Reading a nanobody interface with an acyl-CoA thioesterase

The starting design is a 116-residue nanobody modelled against an acyl-CoA thioesterase from Gammaproteobacteria. All structures and outcomes here are computed predictions, and none comes from an experiment.

Target: MSIDTRRLLSRCTISVRWRDLDTYNHVNNSVFLSYLEEARLIWLRSLQGEWKSKTSAPVIASSQLDFRKQLEWPGEVAVETWVERIGNRSLTLGSRIESNGGETVYCDARVVLVWINPSSATSIPLPAVIREACA

Starting nanobody: QVQLVESGGGLVQPGGRLRLSCAASGFTFTFYAFQWYRQSPGTERELVAAIGYAPSRTDYGDSVKGRFTISRDNAKTTVYLEMNSLKPEDTATYYCSAINGRRKYWGRGTQVTVSS

Predicted complex (target, then binder):
């Protein structure tokens, strides 16, 4: 018996917008990055503690997306975000964009975040609030 | 305070049916997967059914496949186990569990007794 119980950080709903579409009534592939970003920010904003400051901010180091099915308007999707890897200065998040009940998977993703000092552009250790939330 | 409260157990004849409920509070319901376990005296707990973060992701133990259905209602923060075609060997205390990674919570259980 196997059901995925990996450390889920958030599961949120995002509405497909008319402006998201190409000329064939399909969400442009690039818009999936925006859905992932929104879901990530909803999670980060929910944390009790400072995940960003003048001396500490996350940046995306890489994004990898696999497009599974076409997504049309009107509609809603659920975005699941879970922890794949916790590094010293980096965090790898897995994500899935799917129908609200999980019946259809539209996109699988992996995003690597690195925390930096914005002034020096050098990487820093993960903030405690991030490491605690992901443990 | 995290709580999982099972209800709906009772005495039923072979071939009967019951619906168990697991009311959850004290945590964000949609961030948890859920499982039903059962245990008879002198045995280890047996995983009976599981439901993922998404409602459509379900799985079952071989002994209950086709007879039991797990579901979740996110609006009511409740997990259900519909039990059909009950057999004497289904007699056990049934426990609800909530899981997110290493975080796991248990309910107190509800007794199901199947006898003629």
């Amino acid at each position: 018996m196997s059901i995925d119980t990996r450390r889920l950080l958030s599961r949120c709903t995002i509405s497909v917008r008319w402006r998201d579409l190409d000329t064939y009534n399909h969400v442009n592939n690039s818009v999936f990055l925006s859905y992932l970003e929104e879901a990530r920010l909803i999670w980060l904003r929910s944390l009790q503690g400072e995940w960003k400051s003048k001396t500490s901010a996350p940046v995306i180091a890489s994004s990898q997306l696999d497009f599974r099915k076409q997504l049309e308007w009107p509609g809603e999707v659920a975005v699941e975000t879970w922890v794949e890897r916790i590094g010293n200065r980096s965090l790898t998040l897995g994500s899935r964009i799917e129908s609200n009940g999980g019946e259809t998977v539209y996109c699988d993703a992996r995003v690597v975040l690195v925390w930096i000092n914005p002034s020096s552009a050098t990487s820093i250790p993960l903030p405690a609030v991030i490491r605690e939330a992901c443990a | 305070q995290v709580q999982l409260v099972e209800s709906g157990g009772g005495l039923v004849q072979p071939g009967g049916r019951l619906r168990l409920s697991c009311a959850a509070s004290g945590f964000t319901f949609t961030f948890y997967a859920f499982q039903w376990y059962r245990q008879s005296p002198g045995t280890e707990r047996e995983l009976v059914a599981a439901i993922g973060y998404a409602p459509s992701r379900t799985d079952y133990g071989d002994s209950v496949k086709g007879r039991f259905t797990i579901s979740r209602d996110n609006a009511k923060t409740t997990v259900y186990l519909e039990m059909n075609s009950l057999k004497p060997e289904d007699t056990a205390t049934y426990y609800c569990s909530a899981i997110n990674g290493r975080r796991k919570y248990w309910g107190r259980g509800t007794q199901v007794t199947v006898s003629s």

Numbering runs sequentially along each chain, without an antibody scheme. The nanobody's three binding loops, CDR1 to CDR3, and framework Leu47 lie along the target's N-terminal stretch, Met1 to Ser10. CDR2 also reaches the target's Gly101–Glu103 loop and nearby strand residues Glu80, Arg96 and Glu98. Every mutation is in the binder, and each variant is built on the baseline, the best design so far.

Gly52→Ile/Ile99→Met/Gly101→Glu alters CDR2 and CDR3. Gly52 grazes target Ile3, Ile99 packs on target Thr5, and binder Gly101 hydrogen-bonds to that threonine, backbone to backbone. Would this variant be preferred over the baseline?

Result: No, the baseline is predicted to bind far better. The variant has no reliable pose. Side chains replacing the glycines may crowd the target's N-terminal stretch.

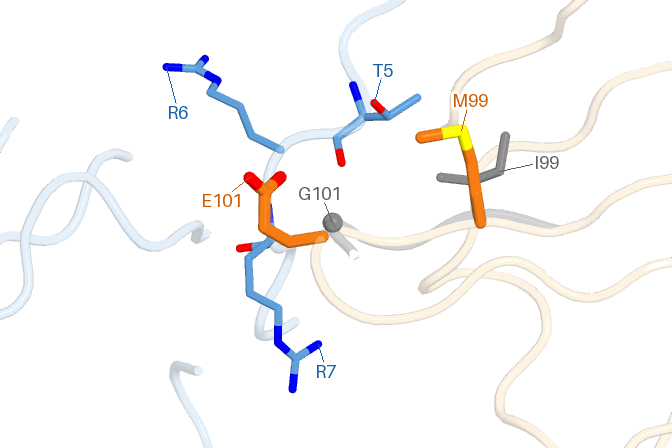
Gly101→Glu and Ile99→Met overlaid on the baseline pose near target Thr5, Arg6 and Arg7, with old side chains gray, new ones orange and target residues blue. Each close-up shows one of several predicted models, with close polar atoms joined by dashes; only those that persist from model to model count as bonds in the text.

In Phe31→Leu/Arg57→Lys, the CDR1 phenylalanine rests on target Leu8 and Ser10, and the CDR2 arginine forms salt bridges with target Glu80 and Glu98, close to target Arg96. Does the pair favour binding or disfavour it?

Result: Favours it, by prediction, and this becomes the baseline. Leu31 keeps the same partners, while Lys57 trades the salt bridges for a hydrogen bond to the target's Gly102 backbone. Less repulsion from target Arg96 may help, though either mutation could be responsible.

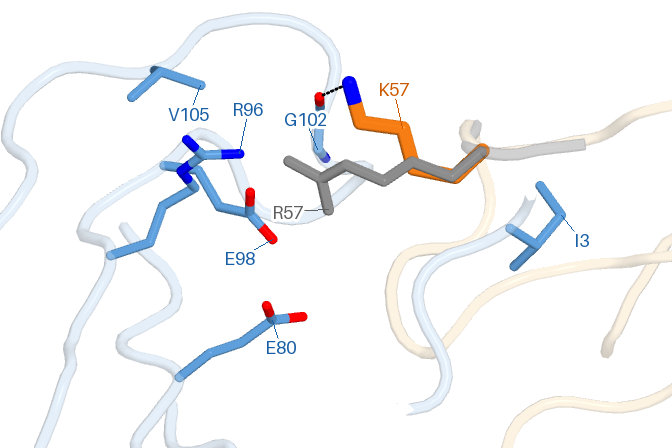
Arg57→Lys with target Glu80, Arg96, Glu98 and Gly102.

Ser56→Ala/Ile99→Thr/Arg102→Pro replaces a serine hydrogen-bonded along the target's Gly101–Glu103 backbone, the isoleucine on target Thr5, and a CDR3 arginine with no steady contact. Is the variant a weaker or stronger partner?

Result: Stronger, the prediction suggests, and all three mutations are kept. Ala56 retains the backbone bond to target Gly101 and packing on target Glu103, and Thr99 still meets target Thr5. Lys57 gains a salt bridge to target Glu98, and Arg103 bonds to the target's Ala135 backbone. Pro102 only brushes target Arg7 but may stiffen CDR3.

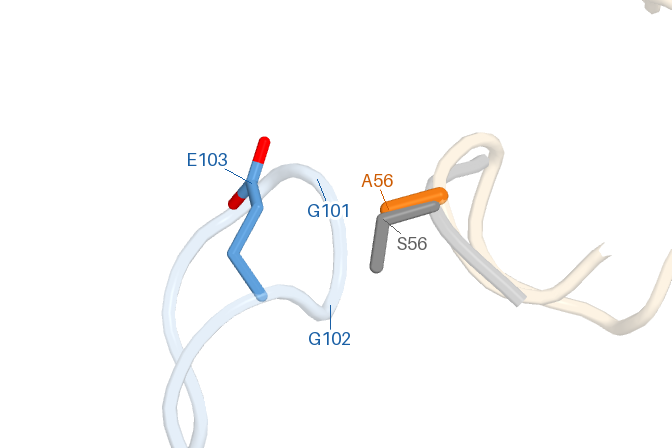
Ser56→Ala with target Gly101, Gly102 and Glu103.

Ala54→Tyr/Pro55→Leu/Asp59→Phe lies within CDR2. Ala54 lightly touches target Arg11, Glu80, Glu98, Gly101 and Gly102, and Pro55 packs on target Gly101. Asp59 rests on target Met1 and Ile3 and bonds to the target's Ser2 backbone. Would this variant be preferred?

Result: No, the baseline is expected to bind much better. No dependable pose emerges. Tyrosine may be too large for position 54, and phenylalanine cannot make aspartate's side-chain hydrogen bond.

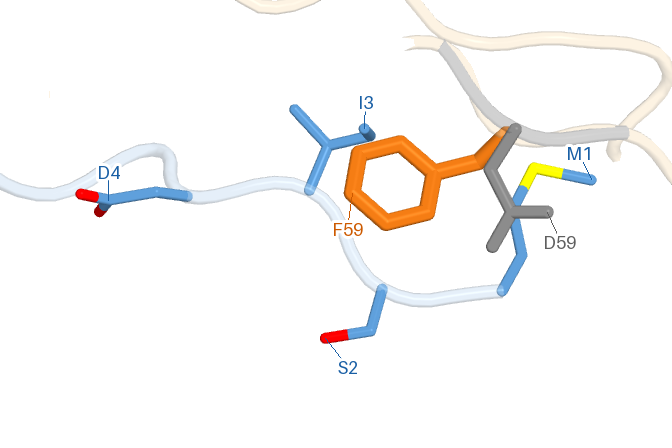
Asp59→Phe overlaid on the baseline pose by target Met1 to Asp4.

Ala54→Ile/Gly101→Ala changes that same alanine and the CDR3 glycine bonded to target Thr5. Does it favour binding or disfavour it?

Result: Strongly disfavours it in the model. Ile54 packs on target Arg11 and Gly101, and Ala101 keeps the backbone bond, but Pro55 and Ala56 lose their hold on the target's Gly101–Glu103 loop. Added bulk may push CDR2 away.

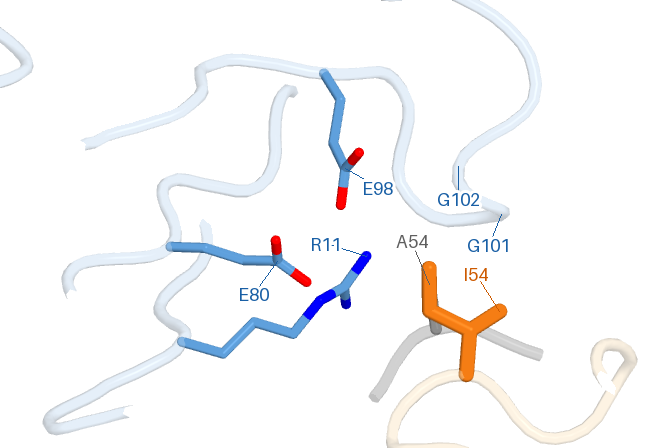
Ala54→Ile with target Arg11, Glu80, Glu98, Gly101 and Gly102.

Leu31→Asn/Pro55→Gly/Asn100→Gln involves all three loops. Leu31 covers target Leu8 and Ser10, Pro55 meets target Gly101, and binder Asn100 hydrogen-bonds to target Arg7 and the target's Leu8 backbone. Is this a weaker or stronger partner?

Result: Far weaker, by prediction, with no convincing pose. Asparagine is a poorer match for a hydrophobic leucine, glycine may loosen CDR2, and the longer glutamine may overshoot its partners.

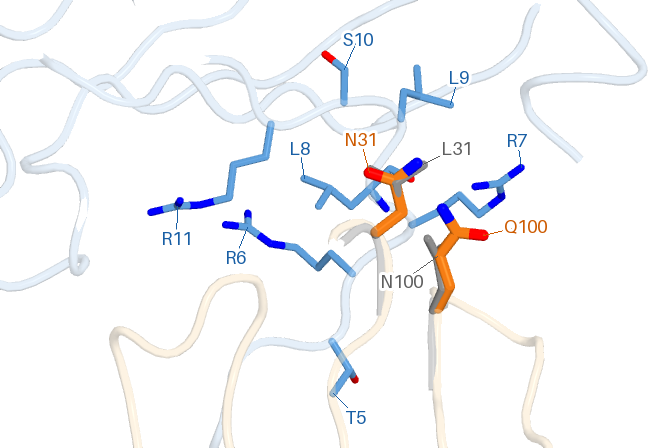
Asn100→Gln and Leu31→Asn overlaid on the baseline pose along target Thr5 to Arg11.

In Ala56→Asn/Gly101→Asp, the alanine lies against target Gly101 and Glu103, and the glycine bonds to target Thr5. Would the variant be preferred?

Result: No, predicted binding is far better for the baseline. Asn56 adds a hydrogen bond to target Glu103 and Asp101 adds one to target Thr5, but Lys57 loses target Glu98 and Arg103 loses target Ala135. The new bonds may not repay the cost of fitting larger polar groups.

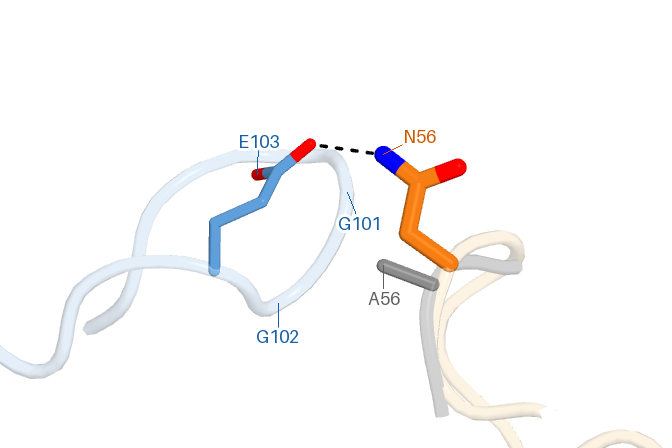
Ala56→Asn with target Gly101, Gly102 and Glu103.

Lys57→Ser/Asp59→Thr replaces the lysine that reaches target Glu98 and Gly102 and the aspartate on target Met1 to Ile3. Does it favour binding or disfavour it?

Result: Heavily disfavours it, as computed. The variant finds no trustworthy placement. Serine probably lacks lysine's reach, and branched threonine may misplace the bond to target Ser2.

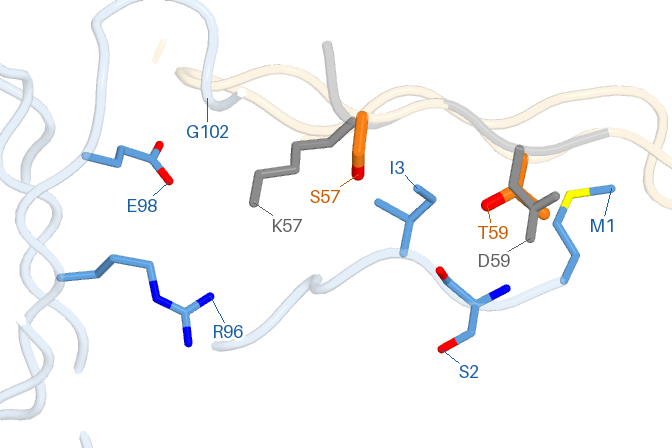
Lys57→Ser and Asp59→Thr overlaid on the baseline pose near target Met1 to Ile3, Glu98 and Gly102.

Asn100→Trp/Arg103→Trp changes two CDR3 residues that pack on target Arg7. The asparagine also bonds to target Arg7 and Leu8, and the arginine to target Ala135. Is the variant a weaker or stronger partner?

Result: Much weaker, the model suggests, and its pose is uncertain. Tryptophan can stack on arginine, but these rings probably cannot fit while preserving the hydrogen bonds.

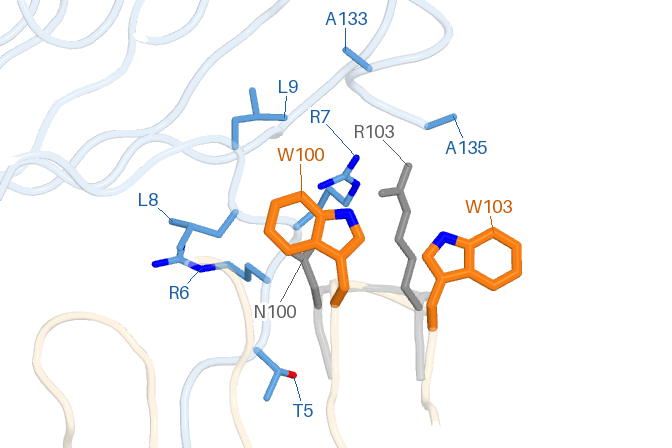
Asn100→Trp and Arg103→Trp overlaid on the baseline pose near target Arg7, Leu8 and Ala135.

Pro55→Tyr/Asn100→Leu replaces the proline on target Gly101 and the asparagine bonded to target Arg7 and Leu8. Would this variant be preferred?

Result: No, the baseline is predicted to be far better. No reliable pose is found. Leucine is near asparagine's size but has no polar group, suggesting that those bonds matter, although Tyr55 may share the blame.

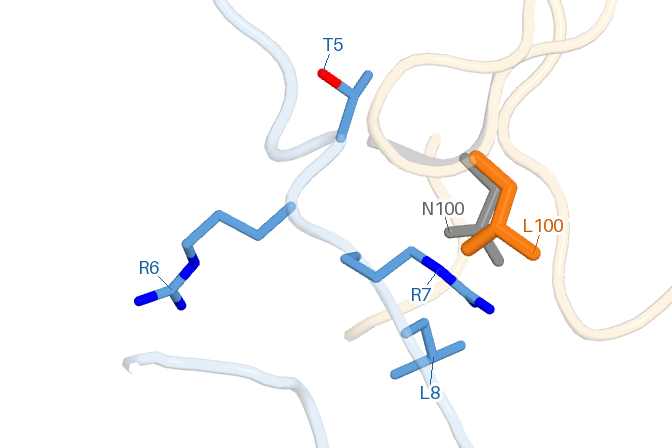
Asn100→Leu overlaid on the baseline pose by target Thr5 to Leu8.

Leu31→Ile/Ala54→Arg/Asp59→Thr changes the contacts with target Leu8 and Ser10, the light touch near target Arg11, and the hold on target Met1 to Ile3. Does it favour binding or disfavour it?

Result: Greatly disfavours it, by prediction, leaving no credible pose. Arginine at 54 may be both cramped and repelled by target Arg11.

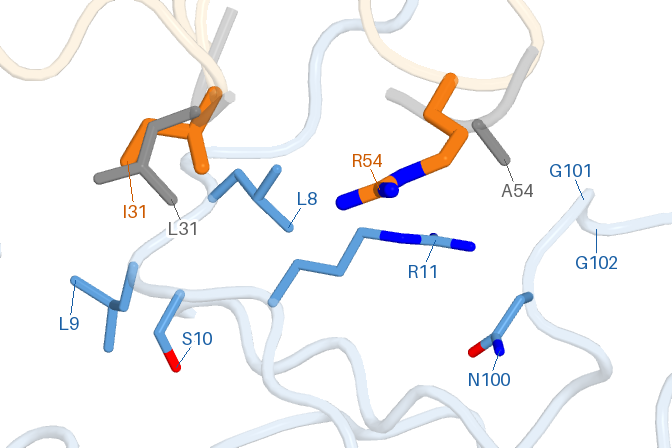
Ala54→Arg and Leu31→Ile with target Leu8 to Arg11 and Asn100 to Gly102.

In Leu31→Tyr/Ala56→Glu, the leucine sits on target Leu8 and Ser10, and the alanine on target Gly101 and Glu103. Is this a weaker or stronger partner?

Result: Weaker, it appears from the prediction. Tyr31 keeps both contacts, but Glu56 puts a negative charge beside target Glu103, and Lys57 loses its salt bridge. Charge repulsion is a plausible cause.

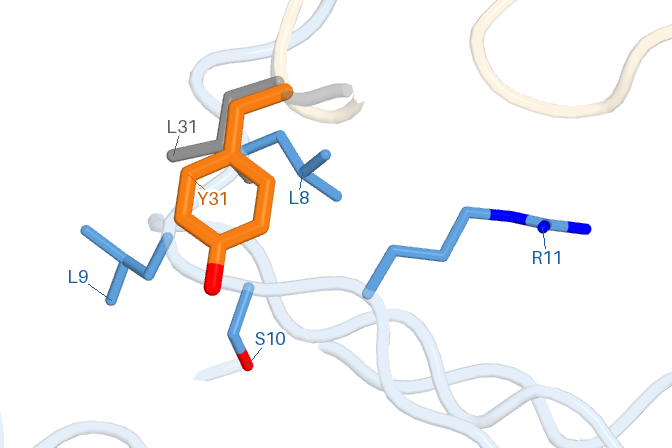
Leu31→Tyr with target Leu8 to Arg11.

Gln35→His/Thr99→Ser changes a CDR1 glutamine that skims target Thr5 and the threonine packed against it. Would the variant be preferred?

Result: No, the baseline is modelled as binding far better. His35 just reaches target Ile3, Ser99 hardly meets target Thr5, Tyr53 shifts from target Thr5 to Asp4, and Pro55 leaves target Gly101. Losing threonine's methyl group may loosen the fit.

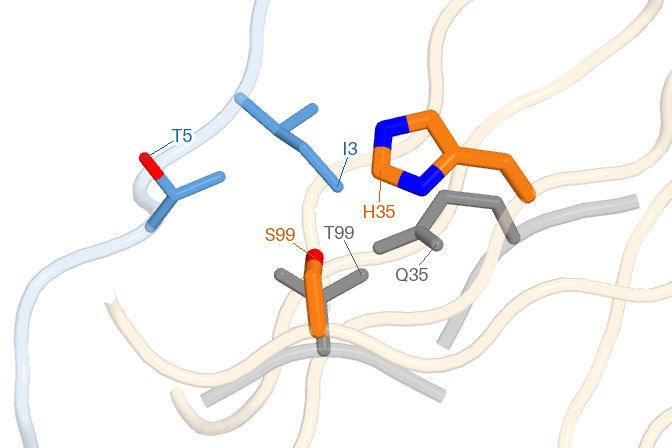
Gln35→His and Thr99→Ser with target Ile3 and Thr5.

Leu31→Ile/Tyr53→Phe alters two residues on target Leu8. The CDR2 tyrosine also packs on target Thr5 and bonds to the target backbone at Thr5 and Arg6. Does the pair favour binding or disfavour it?

Result: Sharply disfavours it in the prediction, with no dependable pose. Phenylalanine lacks the hydroxyl that likely anchors Tyr53, though isoleucine's different branching could also matter.

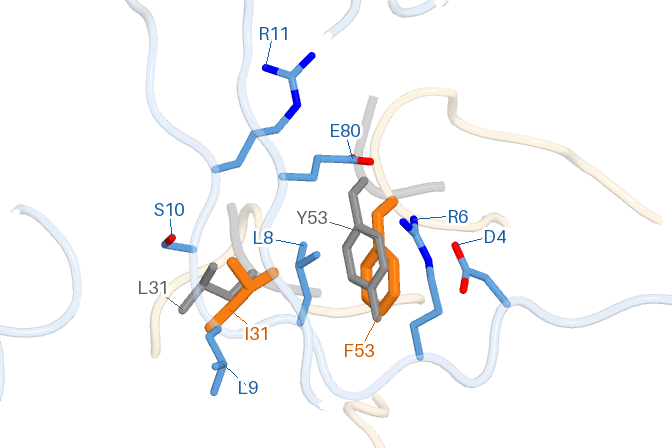
Tyr53→Phe and Leu31→Ile with target Asp4, Arg6, Leu8 and Ser10.

Asp59→Asn/Thr99→Leu replaces the aspartate on target Met1 to Ile3 and the threonine on target Thr5. Is the variant a weaker or stronger partner?

Result: Weaker, as modelled. Asn59 keeps target Met1 and Ser2 but loses Ile3, Leu99 still packs on target Thr5, and Lys57 loses its bond to target Gly102. These modest changes do not clearly identify a cause.

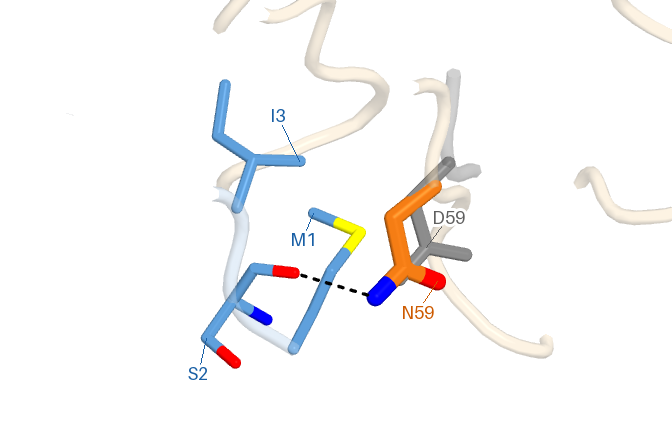
Asp59→Asn with target Met1, Ser2 and Ile3.

In Tyr53→Gln/Pro55→His, the tyrosine contacts target Thr5, Arg6 and Leu8, and the proline target Gly101. Would this variant be preferred?

Result: No, the baseline is expected to bind better. Gln53 retains the packing and the bond to target Arg6, and His55 bonds to target Glu98. However, Ala56 loses target Gly101 and Glu103, which may outweigh that gain.

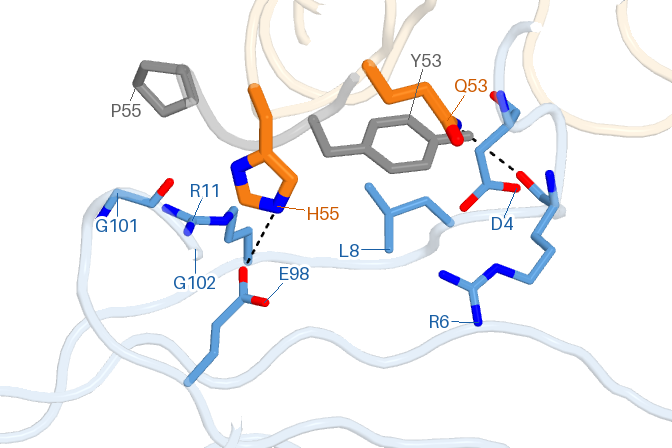
Tyr53→Gln and Pro55→His with target Arg6, Leu8, Glu98, Gly101 and Gly102.

Pro55→Lys/Thr58→Lys replaces the proline on target Gly101 and a CDR2 threonine that grazes target Ile3. Does it favour binding or disfavour it?

Result: Favours it, by prediction, giving a new baseline. Lys55 packs on target Gly101 and adds a backbone bond to it, while Lys58 has no steady contact. Gln35 now packs on target Ile3, Tyr53 moves from target Thr5 to Asp4, and binder Gly101 bonds to target Arg6. Positive charge may suit the nearby target glutamates. Freeing a backbone NH is probably not enough, since the other replacements for Pro55 do that too.

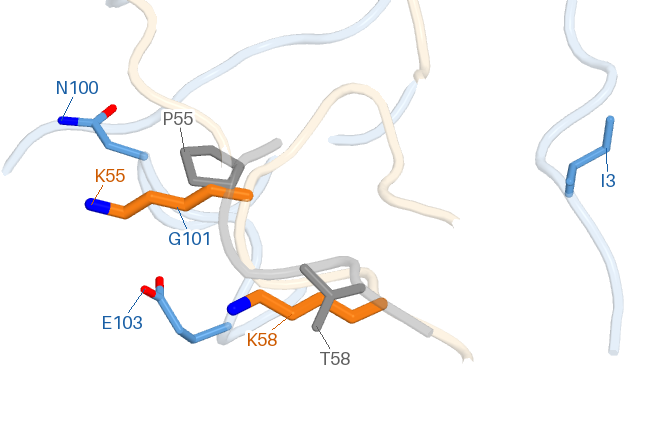
Pro55→Lys and Thr58→Lys with target Ile3, Asn100, Gly101 and Glu103.

Ala33→Leu/Tyr53→Leu changes a CDR1 alanine without steady contacts and the tyrosine on target Asp4, Arg6 and Leu8. Is this a weaker or stronger partner?

Result: Far weaker, the prediction indicates. Leu33 packs on target Asp4 and Leu53 on target Leu8, Arg11 and Glu80, but the bond from position 53 to target Arg6 disappears. Leu31 leaves target Leu8, and Lys55 and Lys57 lose their bonds to the target backbone. New packing and a renewed salt bridge from Lys57 to target Glu98 apparently cannot compensate.

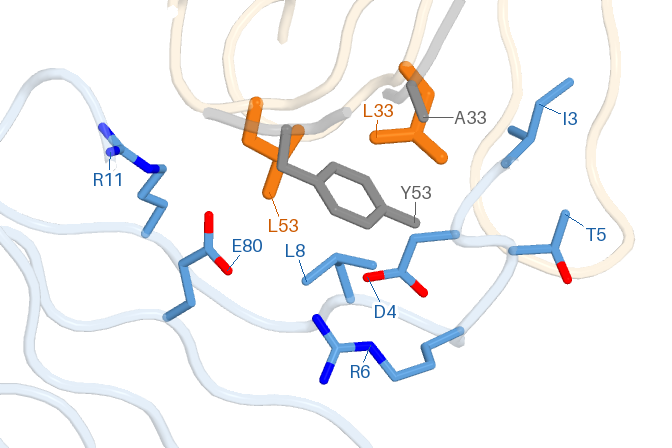
Tyr53→Leu and Ala33→Leu with target Asp4, Arg6, Leu8, Arg11 and Glu80.

The best design overall carries Phe31→Leu/Pro55→Lys/Ser56→Ala/Arg57→Lys/Thr58→Lys/Ile99→Thr/Arg102→Pro. It is predicted to bind far better than the start, with a confidently modelled interface.

Final nanobody: QVQLVESGGGLVQPGGRLRLSCAASGFTFTLYAFQWYRQSPGTERELVAAIGYAKAKKDYGDSVKGRFTISRDNAKTTVYLEMNSLKPEDTATYYCSATNGPRKYWGRGTQVTVSS

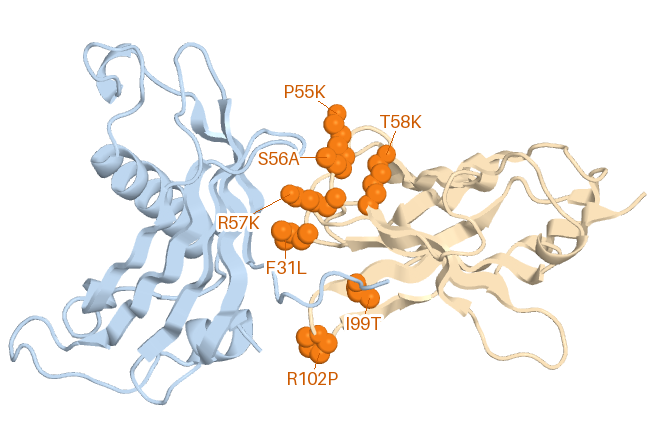
The whole final complex, with the target pale blue, the binder pale orange and side chains that differ from the start as orange spheres.

Since every variant combines mutations, preferences at single positions remain inferences. Along the target's N-terminal stretch, the predictions favour hydrophobic packing combined with well-placed hydrogen bonds. Binder Leu31 covers target Leu8 and Ser10, and Gln35 and Leu47 meet target Ile3. Tyr53, Asp59 and Asn100 supply polar groups for the target backbone at Arg6, Ser2 and Leu8 respectively, while glycine at binder position 101 allows a close backbone approach.

At the target's Gly101–Glu103 loop, the predictions favour backbone bonding through Lys55, a small Ala56 and a long Lys57, with no lasting need for a salt bridge. They argue against bulk at binder positions 52, 54 and 101, negative charge beside target Glu103, and replacing the hydrogen-bonding groups at binder positions 53, 59 and 100 with hydrophobic ones.